# Editing a nanobody against a transcriptional regulator

The target, a transcriptional regulator or possibly one domain of it: MAALNAVAKRIHNVSPDPVQLTLDDGSTAVYRMHSTEFFQQEFQAEGERVDEADAEYRLITSEDNESVLIGRSGADEDGWTMVGEVTEAVRDEG

The starting nanobody, numbered sequentially like the target: QVQLVESGGGLVQAGGSLRLSCAASGFTRPVWRMEWYRQAPGKEREGVASIGRGGHGTRYADSVKGRFTISRDNAKNTVYLQMNSLKPEDTAVYYCNVEVMRGVTGDDEYWGQGTQVTVSA

A model of the two together, with the target as the first chain:
Amino acid sequence: MAALNAVAKRIHNVSPDPVQLTLDDGSTAVYRMHSTEFFQQEFQAEGERVDEADAEYRLITSEDNESVLIGRSGADEDGWTMVGEVTEAVRDEG
Amino acid sequence: QVQLVESGGGLVQAGGSLRLSCAASGFTRPVWRMEWYRQAPGKEREGVASIGRGGHGTRYADSVKGRFTISRDNAKNTVYLQMNSLKPEDTAVYYCNVEVMRGVTGDDEYWGQGTQVTVSA
């Protein structure tokens, strides 16, 4: 059947070890995803950015499962803000 | 069909303990966040505790910190609220609330029917 999103698979396979994510705006940062799961082709994850306390991050594949979207919720925020699309994920070497 | 079934409510003396449970079923996608709310007669519903899927991101209302503990069992899709050192002001209907991600910024929200907790002096 349909293949899993490759970026999502990489995040799933690296987690919960730190993973470096590159977003569609070219920025990079290191995250630790302490919950990851595929439900059929849909990927979901919850975690934090290692250099940012008090903010939560979450990932979900787009409706067609072609993109991995990342959102942020700060400590004093109600709700989630779109951060971008994850275009690359690699294990953080340290 | 989605169902949320609360249990564990009842009458207890001040200083006592109760453990609430809420079993979630019928979801076709992972349950993202599970929460407890409460509503006393004549008051607005207020958040009590919440917990994320990985057991992280726990939050508590100031009025219950140190006395209540939220936990979840993802294999059973069940959330628990351990309530210790209960006070008469904890008397309320306690509601289970479950969130499922619709997209990265939006969630679908589901509510249980509630379970009564009454704390006598």

Everything said here about structures and binding comes from computed predictions, with nothing measured.

## Round 1: G103I

Let's begin in the nanobody's CDR3, where Gly103 made a backbone hydrogen bond to the target's Arg58. With isoleucine there, predicted binding was much weaker than for the starting design, our first reference. No reliable pose emerged, perhaps because a branched side chain crowded the loop.

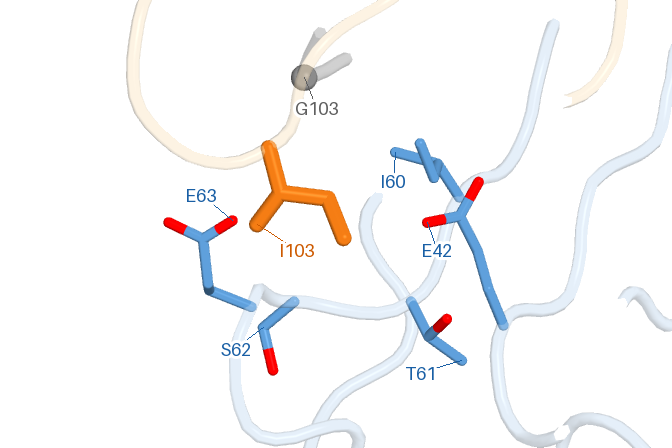
G103I laid onto the earlier pose near target Glu42, Ile60 and Glu63, with the old side chain gray, the new one orange and target residues blue. Throughout, dashed lines are the polar contacts of just the one model drawn; the text goes by what most predictions agree on, which may be fewer bonds.

## Round 2: P30I

Over in CDR1, Pro30 rested against the target's Phe39 and Gln44. Isoleucine left predicted binding essentially unchanged, so the reference stood. It kept those neighbors and reached target Glu37, amid small contact gains and losses elsewhere. Either nonpolar side chain could apparently cover this patch.

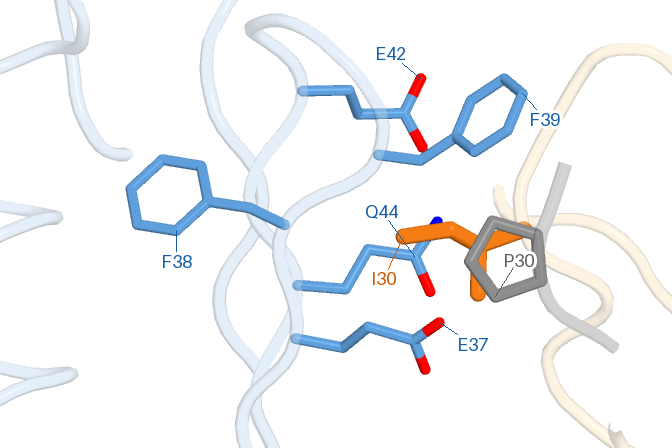
P30I beside target Glu37, Phe39 and Gln44.

## Round 3: G103F

Next, phenylalanine replaced Gly103, the backbone partner of target Arg58. The predicted effect was strongly negative. The binder could not be placed with confidence, suggesting that a flat ring fitted no better than a branched chain.

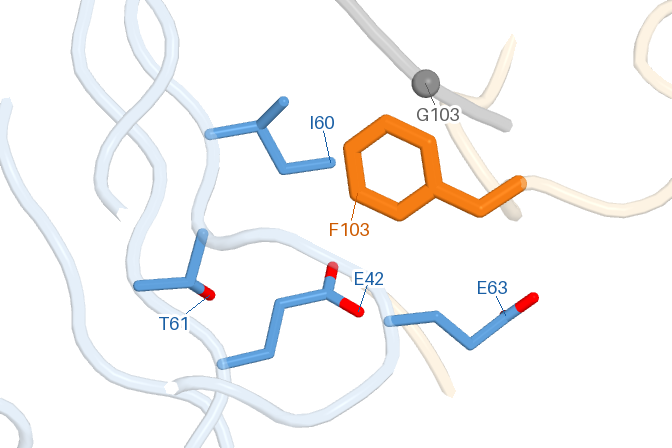
G103F laid onto the earlier pose, near target Glu42, Ile60 and Glu63.

## Round 4: P30T+G52W

Here threonine replaced Pro30, which lay against target Phe39 and Gln44, and tryptophan replaced CDR2's Gly52, which grazed target Glu46. Predicted binding became far weaker, and the pose was uncertain. Tryptophan's bulk was a plausible cause, but the edits could not be separated.

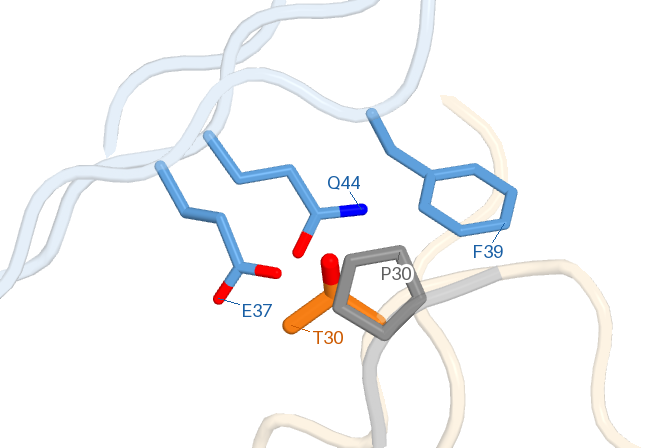
P30T laid onto the earlier pose, with target Glu37, Phe39 and Gln44.

## Round 5: G103Y

What about tyrosine in place of Gly103, whose backbone bonded to target Arg58? The predicted effect was negative, with no dependable pose. Adding a hydroxyl presumably did not solve the problem of accommodating a ring.

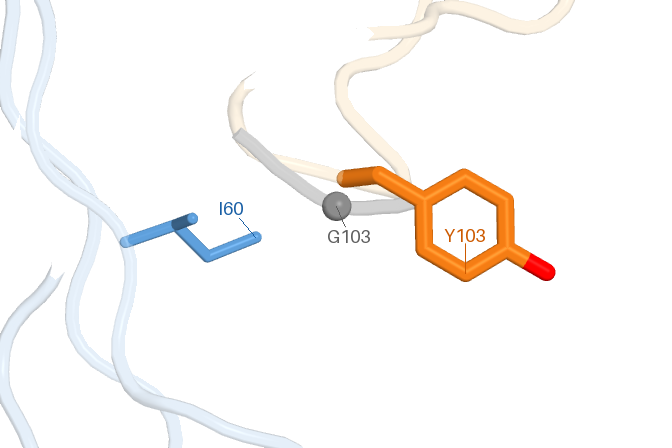
G103Y beside target Ile60.

## Round 6: M101Y

Nearby in CDR3, Met101 nestled against the target's Gln44, Arg58 and Ile60. Changing it to tyrosine made predicted binding much weaker and left the pose unresolved. Methionine can bend around its neighbors, which a rigid ring probably could not.

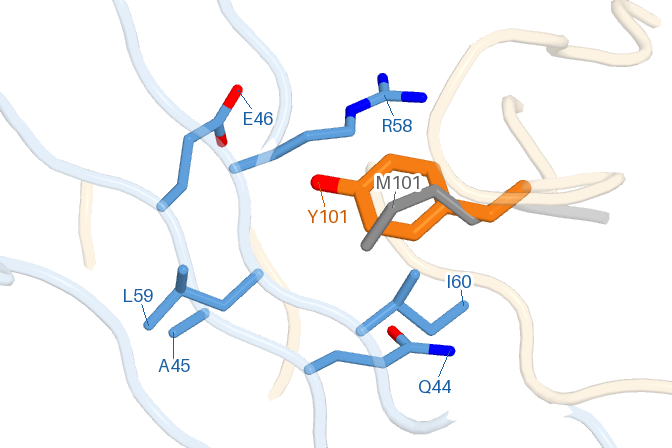
M101Y among target Gln44, Arg58 and Ile60.

## Round 7: G106Q

Gly106, also in CDR3, only brushed target Arg58. With glutamine, predicted binding was stronger, and this design became the reference. Gln106 itself still made only glancing contact, although the binder's Trp32 now met target Trp80. The direct contacts explained little; replacing a flexible glycine may have steadied the loop.

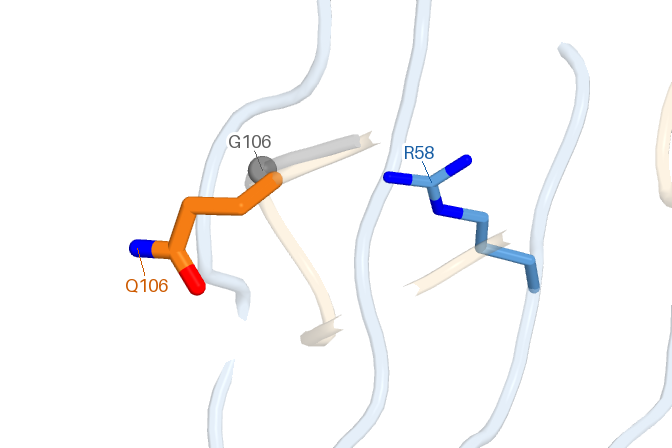
G106Q beside target Arg58.

## Round 8: V48L+Q106S

Framework residue Val48, with no lasting target contact, became leucine, while Gln106, at the edge of target Arg58, became serine. The predicted effect was neutral, and the reference kept Val48 and Gln106. Neither replacement gained a contact. Unless the edits offset each other, position 106 did not specifically need glutamine.

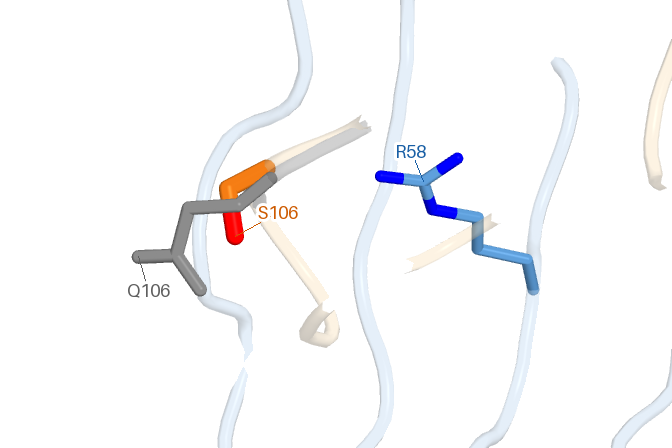
Q106S beside target Arg58.

## Round 9: V104Y+D107Q

Now consider two CDR3 residues together. Val104 touched target Ile60, Leu69 and Ile70 and bonded through its backbone to Arg58, with which Asp107 formed a salt bridge. Substituting tyrosine and glutamine, respectively, had a large negative predicted effect, and no trustworthy pose remained. Crowding the hydrophobic patch, losing the charge, or both could have been responsible.

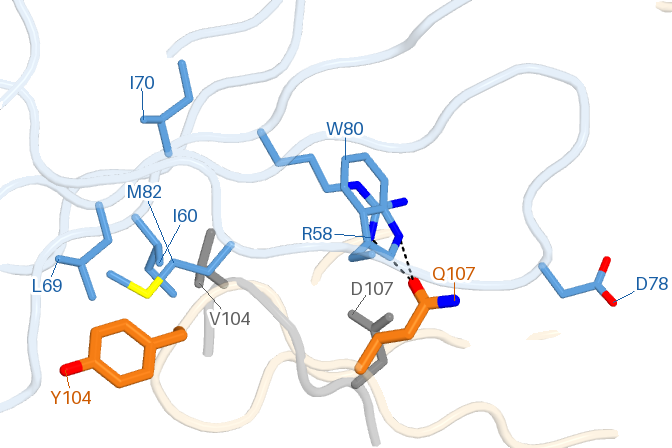
V104Y+D107Q near target Arg58, Ile60, Leu69 and Ile70.

## Round 10: M101H+R102H

Histidines replaced both Met101, which contacted target Gln44, Arg58 and Ile60, and Arg102, which just skimmed Ile60. Predicted binding was far weaker, without a convincing pose. A ring at 101 may again have fitted poorly, though the second edit could have contributed.

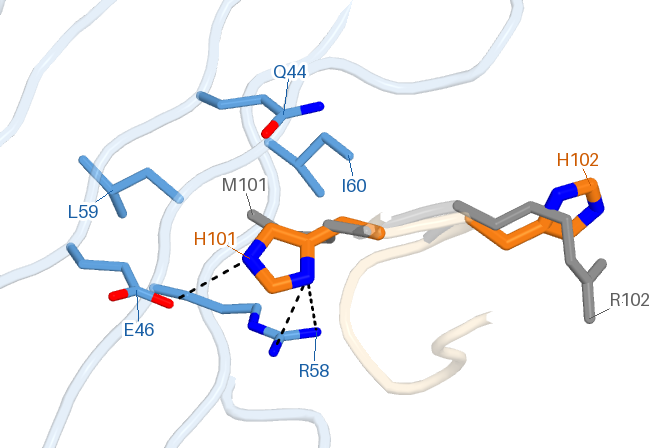
M101H+R102H near target Gln44, Arg58 and Ile60.

## Round 11: G52R+D107A

This round put arginine at Gly52, on the fringe of target Glu46, and alanine at Asp107, the salt-bridge partner of target Arg58. The predicted effect was heavily negative, and the binder's placement was unclear. You might expect arginine to suit a neighboring glutamate, but it may have been too long, and alanine removed the bridging charge at the same time.

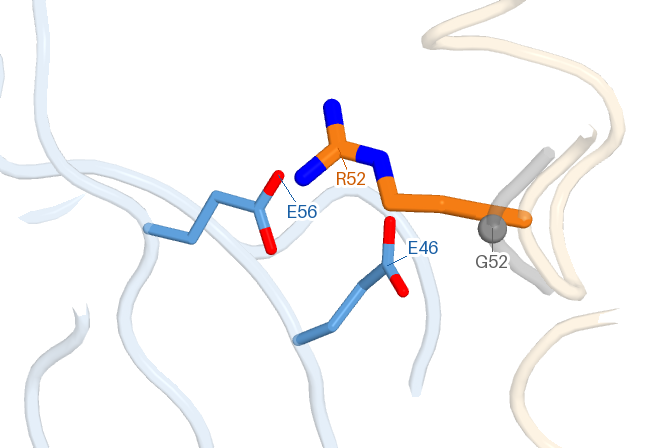
G52R near target Glu46 and Glu56.

## Round 12: M101I

We then came back to Met101, lying against target Gln44, Arg58 and Ile60, with isoleucine. Much weaker predicted binding followed, with no reliable pose. Isoleucine is hydrophobic and similar in size, so methionine's unbranched reach was probably what counted.

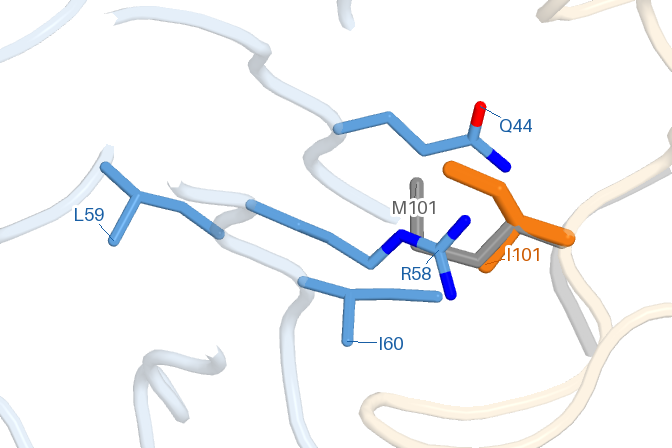
M101I among target Gln44, Arg58 and Ile60.

## Round 13: G54N+G103V

Two glycines changed here: CDR2's Gly54, hydrogen-bonded through its backbone to target Glu46, became asparagine, and Gly103, similarly bonded to target Arg58, became valine. Predicted binding was weaker and the pose doubtful. The earlier edits at 103 cast suspicion on valine, leaving asparagine's own effect unknown.

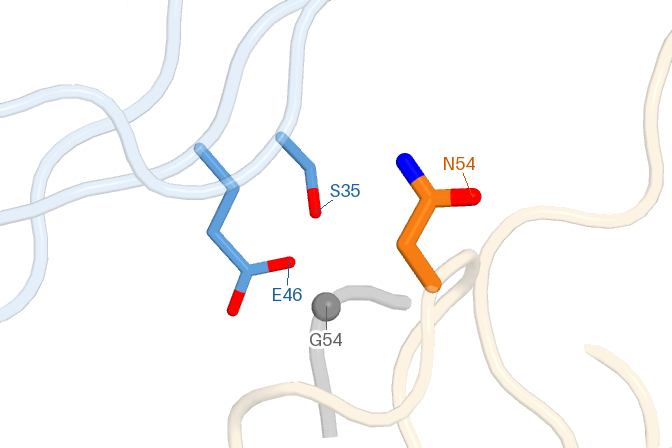
G54N beside target Ser35 and Glu46.

## Round 14: G52S+G54S

Serines replaced Gly52, which lightly touched target Glu46, and Gly54, whose backbone bonded to it. The predicted effect was strongly positive, giving us a new reference that also carried Gln106.

Both serines hydrogen-bonded to Glu46, while Ser54 retained the backbone bond and leaned against target His34. Small hydroxyl groups likely satisfied the glutamate without crowding it, which would fit the earlier results with larger residues. We could not tell which serine mattered more.

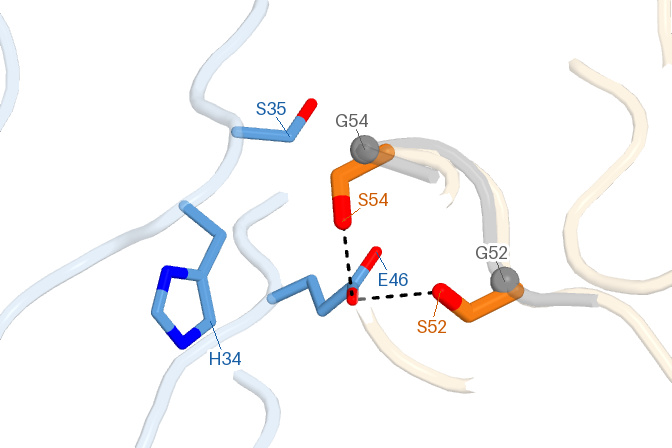
G52S+G54S with target His34, Ser35 and Glu46.

## Round 15: D107T

Asp107, paired by charge with target Arg58, was now changed on its own, to threonine. Predicted binding came out far weaker. Thr107 still hydrogen-bonded to Arg58, but the binder's Trp32 and Val104 lost their contact and backbone bond, respectively, with that arginine, and binder Arg59 lost its salt bridge to target Glu56. New CDR1 contacts did not compensate. The negative charge seemed to hold Arg58 where its other partners could use it.

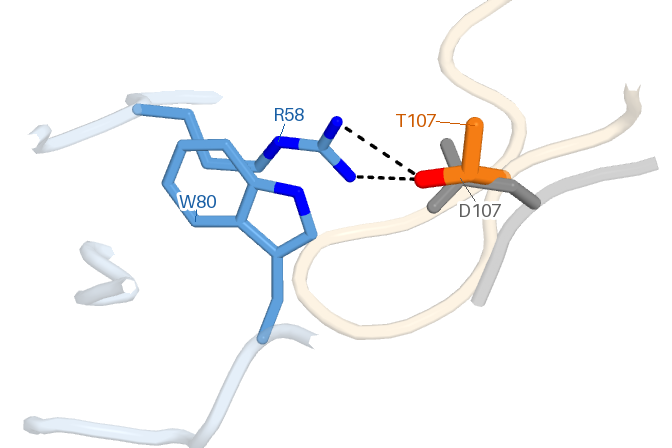
D107T near target Arg58 and Trp80.

## Round 16: R53K

In the reference, CDR2's Arg53 made a backbone hydrogen bond to target Glu46. Lysine gave stronger predicted binding and was carried forward. Lys53 kept that bond and formed a salt bridge to target Glu37, which binder Pro30 now touched as well. Arginine had made this bridge in the starting design, so the shorter lysine may simply have suited the serine-containing loop better.

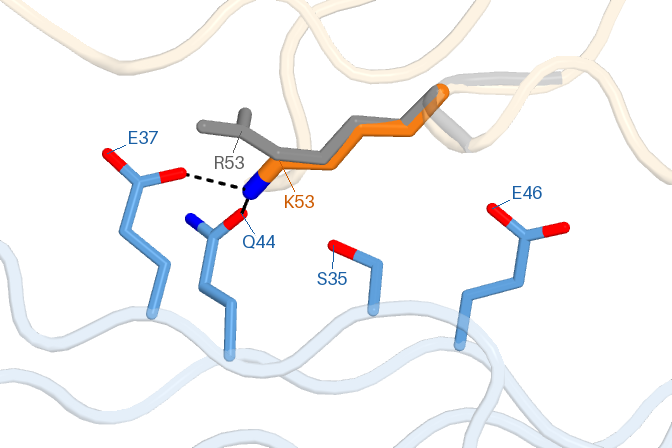
R53K with target Glu37 and Glu46.

## Round 17: G103L

Leucine took the place of Gly103, still backbone-bonded to target Arg58. The predicted effect was sharply negative, so the reference stayed. The pose shifted, and Leu103 made no steady target contact. Binder Trp32 moved from Arg58 toward target Ser35, Thr36 and Glu37, while Pro30 lost target Gln44 and Ser52 lost its bond to Glu46. Once again, the loop seemed to require glycine's small size or backbone freedom.

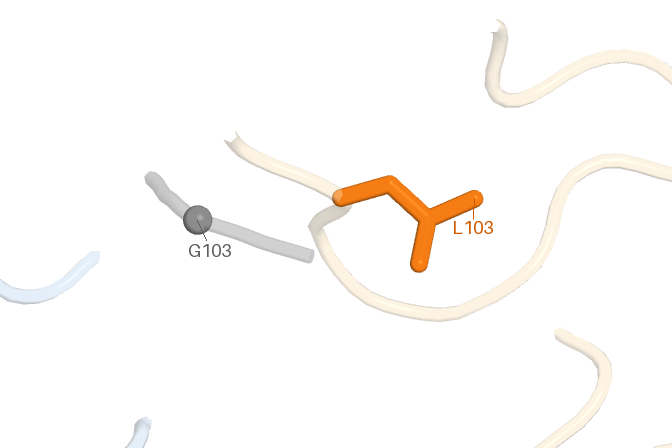
G103L, with the old binder laid onto the new pose and no target residue near enough to draw.

## The design we ended with

The best design was G52S+R53K+G54S+G106Q, with a confidently modelled interface and far stronger predicted binding than the start.

Its sequence: QVQLVESGGGLVQAGGSLRLSCAASGFTRPVWRMEWYRQAPGKEREGVASISKSGHGTRYADSVKGRFTISRDNAKNTVYLQMNSLKPEDTAVYYCNVEVMRGVTQDDEYWGQGTQVTVSA

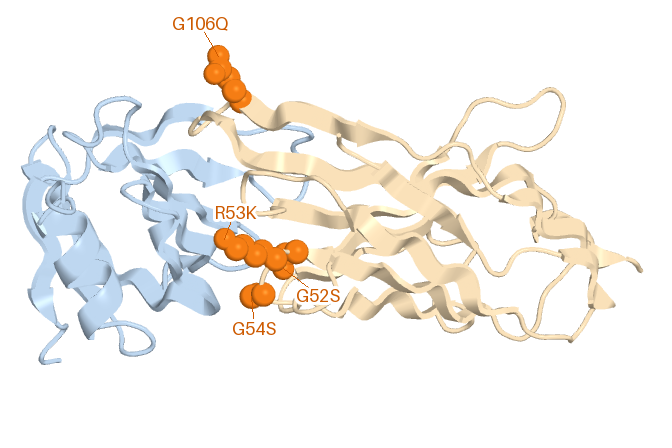
The final complex, with the target pale blue, the binder pale orange and the changed side chains as orange spheres.

## What this target wants

So what should you take away? The predictions favored a CDR3 built around target Arg58: flexible, unbranched Met101 against it, backbone bonds from Gly103 and Val104, and a negative charge at 107. Val104 also covered the target's hydrophobic Ile60, Leu69 and Ile70, and Thr105 lay along Trp80, Thr81 and Met82. Position 106 appeared to accept glutamine or serine.

In CDR2, they favored small hydroxyl side chains at 52 and 54 for target Glu46, then lysine at 53 for Glu37. In CDR1, proline or isoleucine at 30 suited target Phe39. Trp32's contacts with target Arg58 and Trp80, and the salt bridges from binder Arg29 and Arg33 to target Glu42 and Glu56, supported the modelled interface but were never tested by editing.

The predictions argued against bulky or branched residues at 103, rings or branching at 101, and removing the charge at 107. Large side chains at 52 and 104 also looked unfavorable, though only paired edits tested them.